A tryptophan on one helix of the target, an HxlR-family transcriptional regulator from Bacteroidota, lay amid a stretch of largely nonpolar side chains with charged residues at its edges. A 71-residue minibinder was modelled against this surface, which it met through its first and third helices. All structures and outcomes here came from computed predictions of the interface, not from measurements.

Target sequence: MIRKEIKKDFDMAECSVRNILDRFGDKWSLMVIDLLREGKLRYSELDNKIESISQKMLTVTLKSLETDGLISRKVYPQIPPRVEYTLTELGQTLLPAIDMLKKWAADSMPAILAARSKMATPSAP

Starting binder sequence: LSEEEARAAERSFERAMEPIGRMLAEERAKRTGSSPEAQERFARNFRGSRLYRAARAFALSELAEEFRKAQ

A model of the two together, with the target as the first chain:
Amino acid sequence: MIRKEIKKDFDMAECSVRNILDRFGDKWSLMVIDLLREGKLRYSELDNKIESISQKMLTVTLKSLETDGLISRKVYPQIPPRVEYTLTELGQTLLPAIDMLKKWAADSMPAILAARSKMATPSAP
Amino acid sequence: LSEEEARAAERSFERAMEPIGRMLAEERAKRTGSSPEAQERFARNFRGSRLYRAARAFALSELAEEFRKAQ
Repeated sequence: MIRKEIKKDFDMAECSVRNILDRFGDKWSLMVIDLLREGKLRYSELDNKIESISQKMLTVTLKSLETDGLISRKVYPQIPPRVEYTLTELGQTLLPAIDMLKKWAADSMPAILAARSKMATPSAP
Repeated sequence: LSEEEARAAERSFERAMEPIGRMLAEERAKRTGSSPEAQERFARNFRGSRLYRAARAFALSELAEEFRKAQ
């Protein structure tokens, strides 16, 4: 009765936190945008540059970004068709944010290591 | 990445996201002509947005890669 719903609600809360951290589409979205800063790329080029992404996830990610208006997809009518992706003007606005996030990550790793050192042997700055 | 390290990184990330949210609100206003009130509403609502969740996932993935590189 209610027991299943309570456990489901708890699982949804746990799933929500894990989804933010483990959602491949979410983390892949900004990676794709970052790669497109240098200009247009083909599907295969994006796939090669993001070594850990599956083709299924890359396809889902690209469709989501296009739907959100962050990238533009252009099909050249040849055999086989050539598909290229570029950032829209809206997508370009995310590049400074991506730079700030990369800097945050680069700074946070040594800051975490320094904090470990402080807890083991506290010292004044 | 330990549990305590993840929590500390999350708090630090949330502090870093405040200026990013303001910057994105300003860029959106330039492109849409939104009022200052709409800009502030966007910045306030940014924490619950899909874009915020994507930024968090990306940032944590980048942090994990930094630790992986250190091996």

Each round made one or more replacements in the current lead, the best-ranked binder up to that point.

## Round 1: F58I

Binder Phe58, on helix 3, nestled among target Leu30, Met31, Ile98, Leu101 and Lys102. The binder with F58I was predicted to underperform the starting design by a wide margin. No reliable complex emerged, perhaps because the smaller, branched isoleucine could not fill the space the flat ring had occupied.

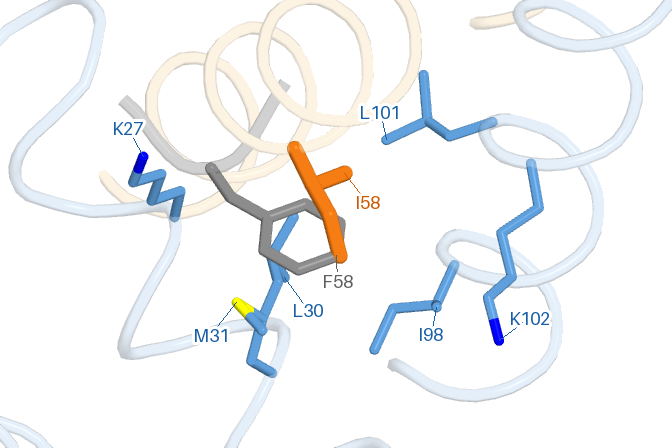
F58I, with the old side chain gray, the new one orange and target residues, including Leu30, Met31 and Ile98, blue. Each close-up shows one of several predicted models, with close polar atoms joined by dashes; the text goes by what most predictions agree on, which may be fewer bonds.

## Round 2: A59W

Binder Ala59, next along helix 3, touched target Leu101 and Trp104. The A59W mutant was expected to bind far less avidly than the current lead. It could not be placed with confidence, suggesting that a tight contact left no room for an indole ring.

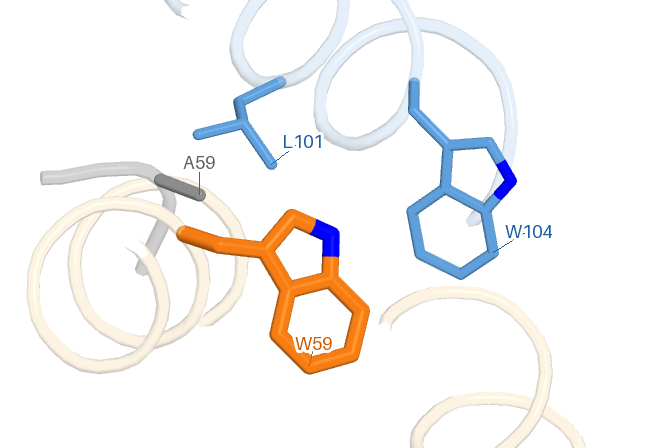
A59W beside target Leu101 and Trp104.

## Round 3: M23I/S61E

Binder Met23, on helix 1, rested on target Pro96 and Ala97, while Ser61, on helix 3, grazed target Lys27 and Met31. M23I/S61E weakened predicted binding.

Ile23 met target Met100 instead, and Glu61 formed a salt bridge with target Lys27, but the bridge from binder Arg31 to target Glu89 disappeared. The new contacts apparently did not repay the losses, though neither replacement could be blamed alone.

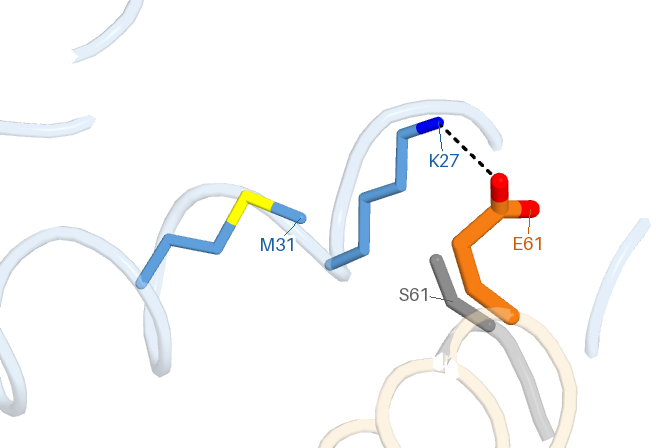
S61E beside target Lys27 and Met31.

## Round 4: S12L/A59K

Binder Ser12, on helix 1, hydrogen-bonded to target Trp104, the ring that binder Ala59 also touched. Under S12L/A59K, the modelled interaction was strongly disfavoured, and no dependable pose remained. Losing the hydroxyl, forcing a long charged chain into a nonpolar contact, or both could have been responsible.

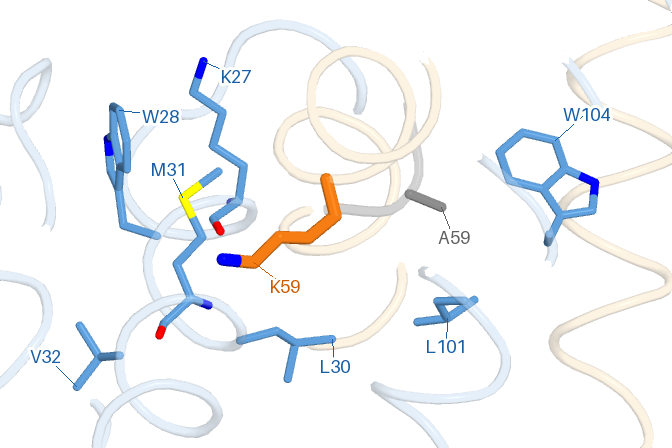
A59K, laid onto the earlier design's pose, near target Leu30, Leu101 and Trp104.

## Round 5: A16L/A57M

Binder Ala16, on helix 1, touched target Trp104, and Ala57, on helix 3, lay against target Asp26 and Lys27. A16L/A57M was expected to raise affinity, and the variant became the current lead.

Leu16 reached target Met100 and Leu101 as well as Trp104, whereas Met57 kept the alanine's partners. Broader hydrophobic packing was a plausible cause, but the two contributions were not separated.

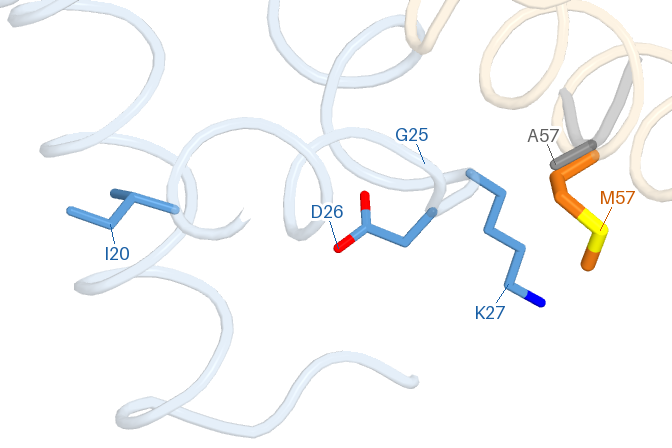
A57M beside target Asp26 and Lys27.

## Round 6: E27G/A59L

Binder Glu27, on helix 1, leaned on target Thr93, and binder Ala59 still faced target Leu101 and Trp104. Relative to the current lead, E27G/A59L made a far poorer predicted binder, with no trustworthy pose. Glycine may have loosened the helix, and leucine may have crowded position 59.

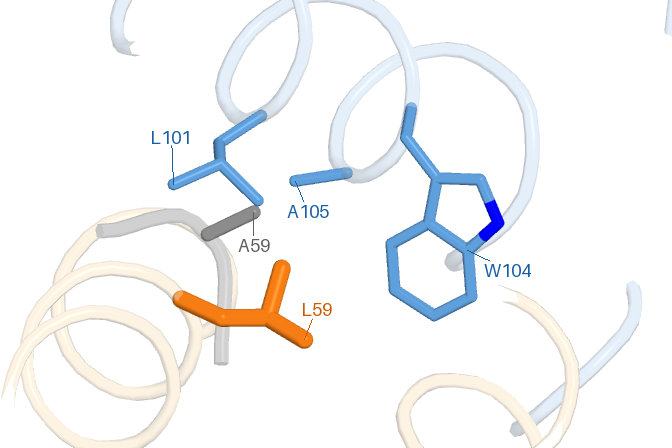
A59L beside target Leu101, Trp104 and Ala105.

## Round 7: R50V

Binder Arg50, on helix 3, had paired with target Asp68 in the starting design but now only brushed target Asp22. The binder with R50V was predicted to underperform the current lead.

Val50 made no consistent contact, although binder Ala55 gained one with target Leu101. The contacts explained little, but a positive charge may have suited this acidic edge.

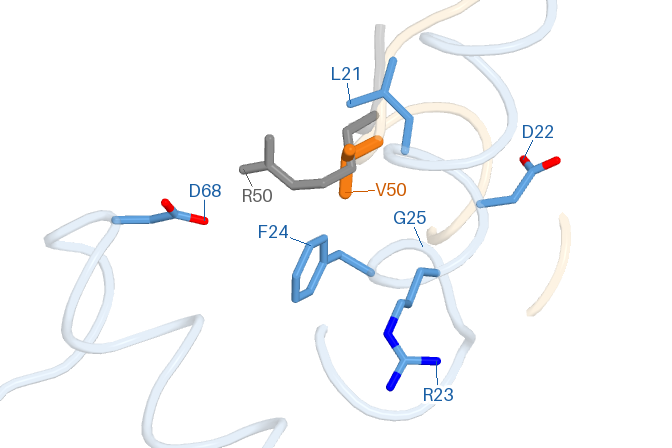
R50V near target Asp22 and Asp68.

## Round 8: R50I/R53H

On binder helix 3, Arg50 skimmed target Asp22, and Arg53 had no regular partner. The R50I/R53H mutant was expected to bind much less avidly than the current lead and yielded no convincing complex. Removing two positive charges may have reduced longer-range attraction, though direct contacts did not account for so large a drop.

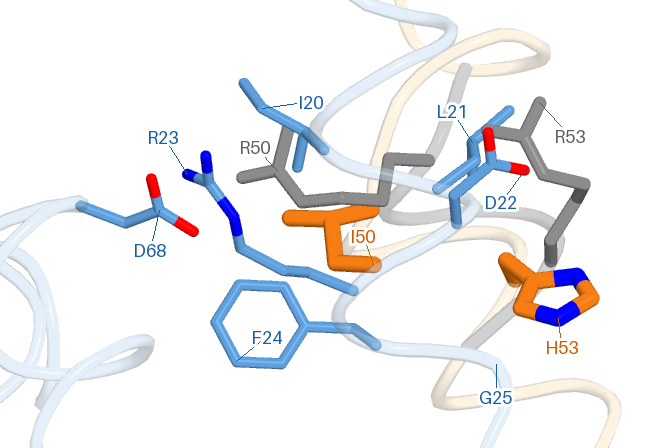
R50I/R53H near target Asp22, Arg23 and Asp68.

## Round 9: F58W

Binder Phe58 occupied the pocket formed by target Leu30, Met31, Ile98, Leu101 and Lys102. F58W sharply weakened predicted binding and left the pose uncertain. Since isoleucine had also fared badly, the pocket seemed to select for phenylalanine's size and shape.

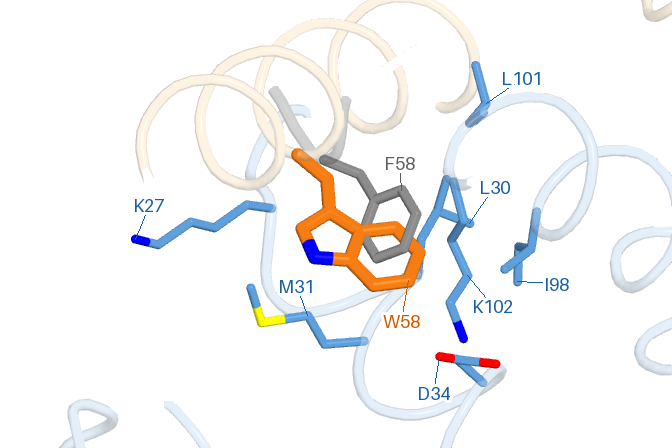
F58W, laid onto the earlier design's pose, among target Leu30, Met31, Ile98 and Leu101.

## Round 10: L1M

Binder Leu1, in the N-terminal loop, touched target Ile112. Under L1M, the modelled interaction was favoured, and the replacement was carried forward.

Met1 kept that contact, added target Phe10, and made backbone hydrogen bonds with target Lys7, Asp11 and Glu14. Binder Ala6 and Leu63 also reached Phe10, while binder Ala59 lost target Leu101. The flexible, unbranched methionine probably helped the terminus settle against the target's N-terminal helix.

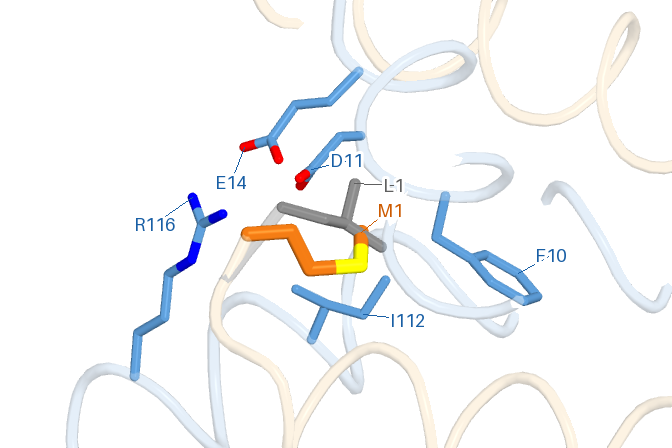
L1M, with the old binder laid onto the new pose, near target Phe10, Asp11, Glu14 and Ile112.

## Round 11: L51V

Binder Leu51, on helix 3, lay against target Leu94. L51V was expected to leave affinity about intact and was not adopted. Val51 scarcely reached Leu94, while binder Arg50 gained a hydrogen bond to target Ser64. Either the lost packing mattered little or the new bond offset it.

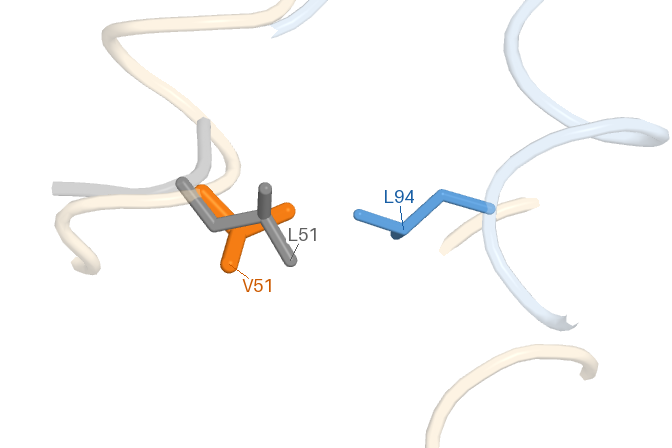
L51V beside target Leu94.

## Round 12: A55F

Binder Ala55, on helix 3, made only glancing contact with target Leu30 and Leu101. Relative to the current lead, A55F made a poorer predicted binder.

Phe55 engaged target Leu30, Leu94, Ala97 and Leu101, but the pose shifted. Binder Phe13 gained target Leu101, while binder Met1, Ala6 and Leu63 all lost target Phe10. The rigid ring seemed to buy local packing at the expense of contacts elsewhere.

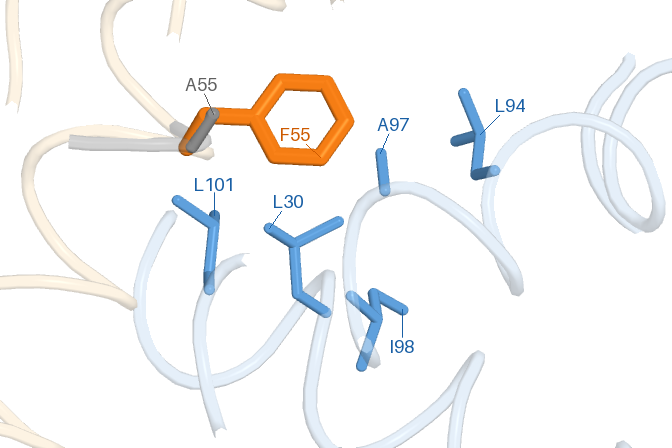
A55F among target Leu30, Leu94, Ala97 and Leu101.

## Round 13: S12F

Binder Ser12 still held its hydrogen bond to target Trp104. The binder with S12F was predicted to fall far short of the current lead and had no credible pose. As with leucine in round 4, a bulky nonpolar group could not supply that bond and may have crowded the tryptophan.

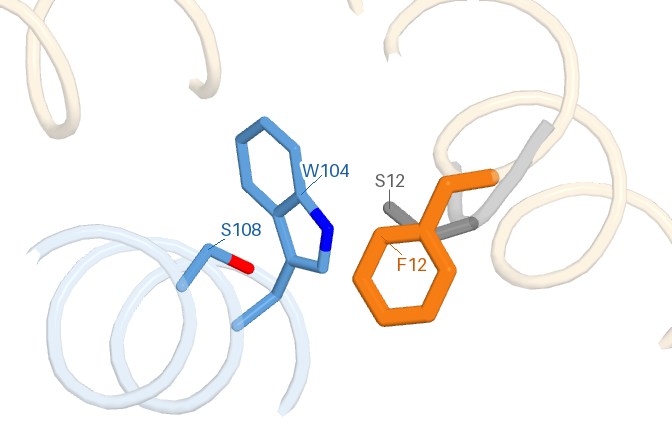
S12F beside target Trp104 and Ser108.

## Round 14: A9L/T32S

On binder helix 1, Ala9 touched target Phe10, and Thr32 had no lasting contact. The A9L/T32S mutant was expected to bind more avidly and became the current lead.

Leu9 spanned target Phe10 and Ile112, although binder Ala6 lost Phe10, and Ser32 stayed off the interface. The leucine's added packing was the likelier explanation, but it was not tested alone.

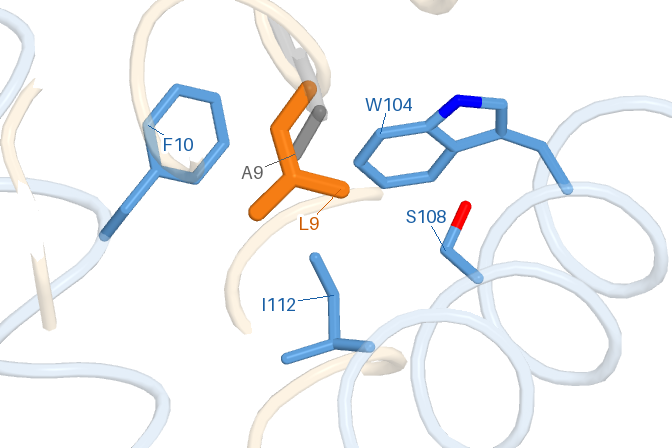
A9L among target Phe10, Trp104 and Ile112.

## Round 15: A55M

Binder Ala55 remained just within reach of target Leu30 and Leu101. A55M left predicted binding essentially as it was, so alanine was retained.

Met55 settled against both leucines, and binder Ala59 regained target Leu101. Hydrogen bonds also appeared from binder Met1 and Gln71 to target Glu14 and Ser16, respectively. Methionine perhaps adapted where phenylalanine could not, yet the extra contacts brought no clear advantage.

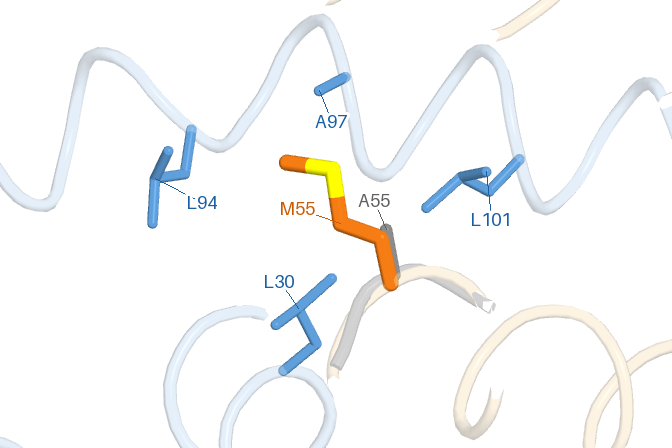
A55M beside target Leu30 and Leu101.

## Round 16: R7L/F58D

Binder Arg7, on helix 1, had no stable contact, whereas binder Phe58 filled its pocket around target Leu30 and Ile98. Under R7L/F58D, the modelled interaction was heavily disfavoured, and no reliable pose was found. Exchanging the ring for a small charged group in nonpolar surroundings was the probable cause, although R7L may have contributed.

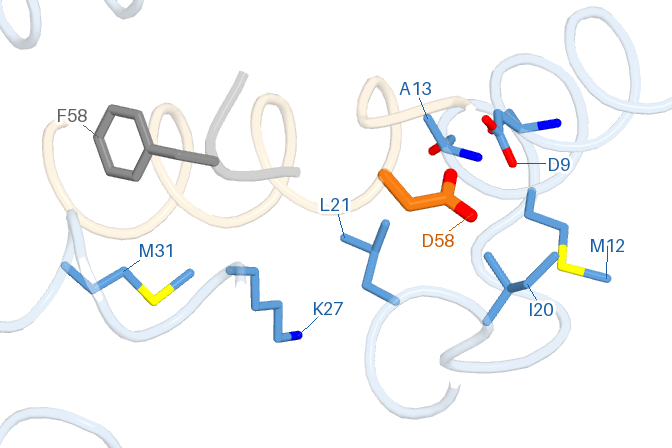
F58D, laid onto the earlier design's pose, with target Ile20, Leu21, Lys27 and Met31.

## Round 17: M1L/F67L

Binder Met1 made backbone hydrogen bonds with target Lys7 and Asp11 and touched target Phe10 and Glu14. On binder helix 3, Phe67 covered target Glu14, Met109 and Leu113. M1L/F67L was expected to lower affinity greatly.

In a shifted pose, Leu1 touched only target Ile112, and Leu67 met target Met109 and Ile112. Despite some new packing elsewhere, binder helix 1 lost contacts with target Lys7 and Arg116. Both replacements may have loosened the hold on the target's N-terminal helix.

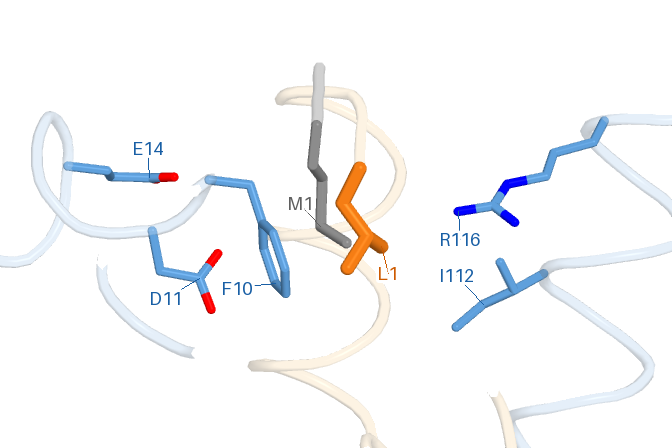
M1L near target Phe10, Asp11, Glu14 and Ile112.

## Round 18: L63V

Binder Leu63, on helix 3, linked target Phe10 and Ala13 with target Trp104, Ala105 and Met109. Relative to the current lead, L63V made a poorer predicted binder.

Val63 kept only Trp104 and Ala105, and binder Met1 lost its contacts with target Lys7, Asp11 and Glu14. Valine was probably too short to span both target helices.

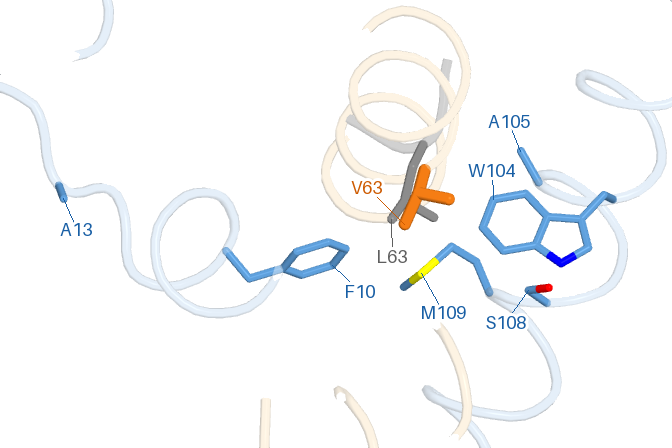
L63V among target Phe10, Ala13, Trp104, Ala105 and Met109.

## Round 19: M1L/A6R

Binder Met1 engaged target Lys7, Phe10, Asp11 and Glu14, and binder Ala6, on helix 1, also touched Lys7. The binder with M1L/A6R was predicted to underperform the current lead.

Arg6 formed a salt bridge with target Asp11, but Leu1 merely grazed target Ile112 and Arg116. Binder Glu3, Glu5 and Met57 also lost packing. Consistent with round 10, the new bridge seemed unable to make up for losing methionine.

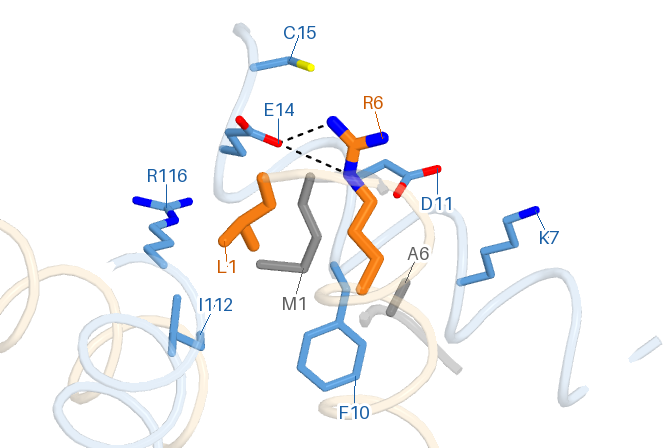
M1L/A6R near target Lys7, Phe10, Asp11 and Glu14.

## The best design and what the target favoured

The design from round 14, carrying L1M/A9L/A16L/T32S/A57M, ranked best overall. Its interface was modelled with confidence, and its predicted binding was far better than that of the starting design.

Final binder sequence: MSEEEARALERSFERLMEPIGRMLAEERAKRSGSSPEAQERFARNFRGSRLYRAARMFALSELAEEFRKAQ

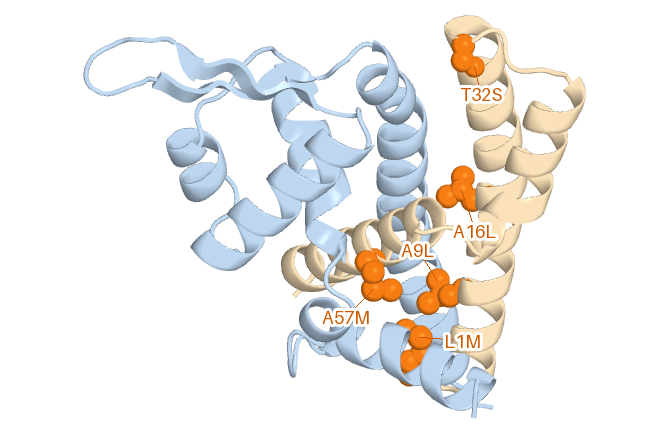
The whole final complex, with the target pale blue, the binder pale orange and side chains that differ from the start as orange spheres.

The predictions favoured a closely fitted core: phenylalanine at binder position 58 for the pocket around target Leu30, Met31 and Ile98, with a small hydrogen-bonding serine at 12 and an alanine at 59 beside target Trp104. Around that core, they favoured nonpolar side chains with enough reach. Binder Met1 and Leu63 tied in the target's N-terminal helix, and each had support from a single replacement. Binder Leu9, Leu16, Met57 and Phe67 extended the packing, though their evidence came only from paired replacements. Arginine was preferred to valine at binder position 50, near the target's acidic edge, while position 51 tolerated valine and 55 tolerated methionine.

The predictions argued against bulk at binder positions 12 and 59, a different size or a charge at 58, a rigid ring at 55 and a shorter side chain at 63. They also disfavoured variants that gained a salt bridge or local packing while giving up the hold on the target's N-terminal helix.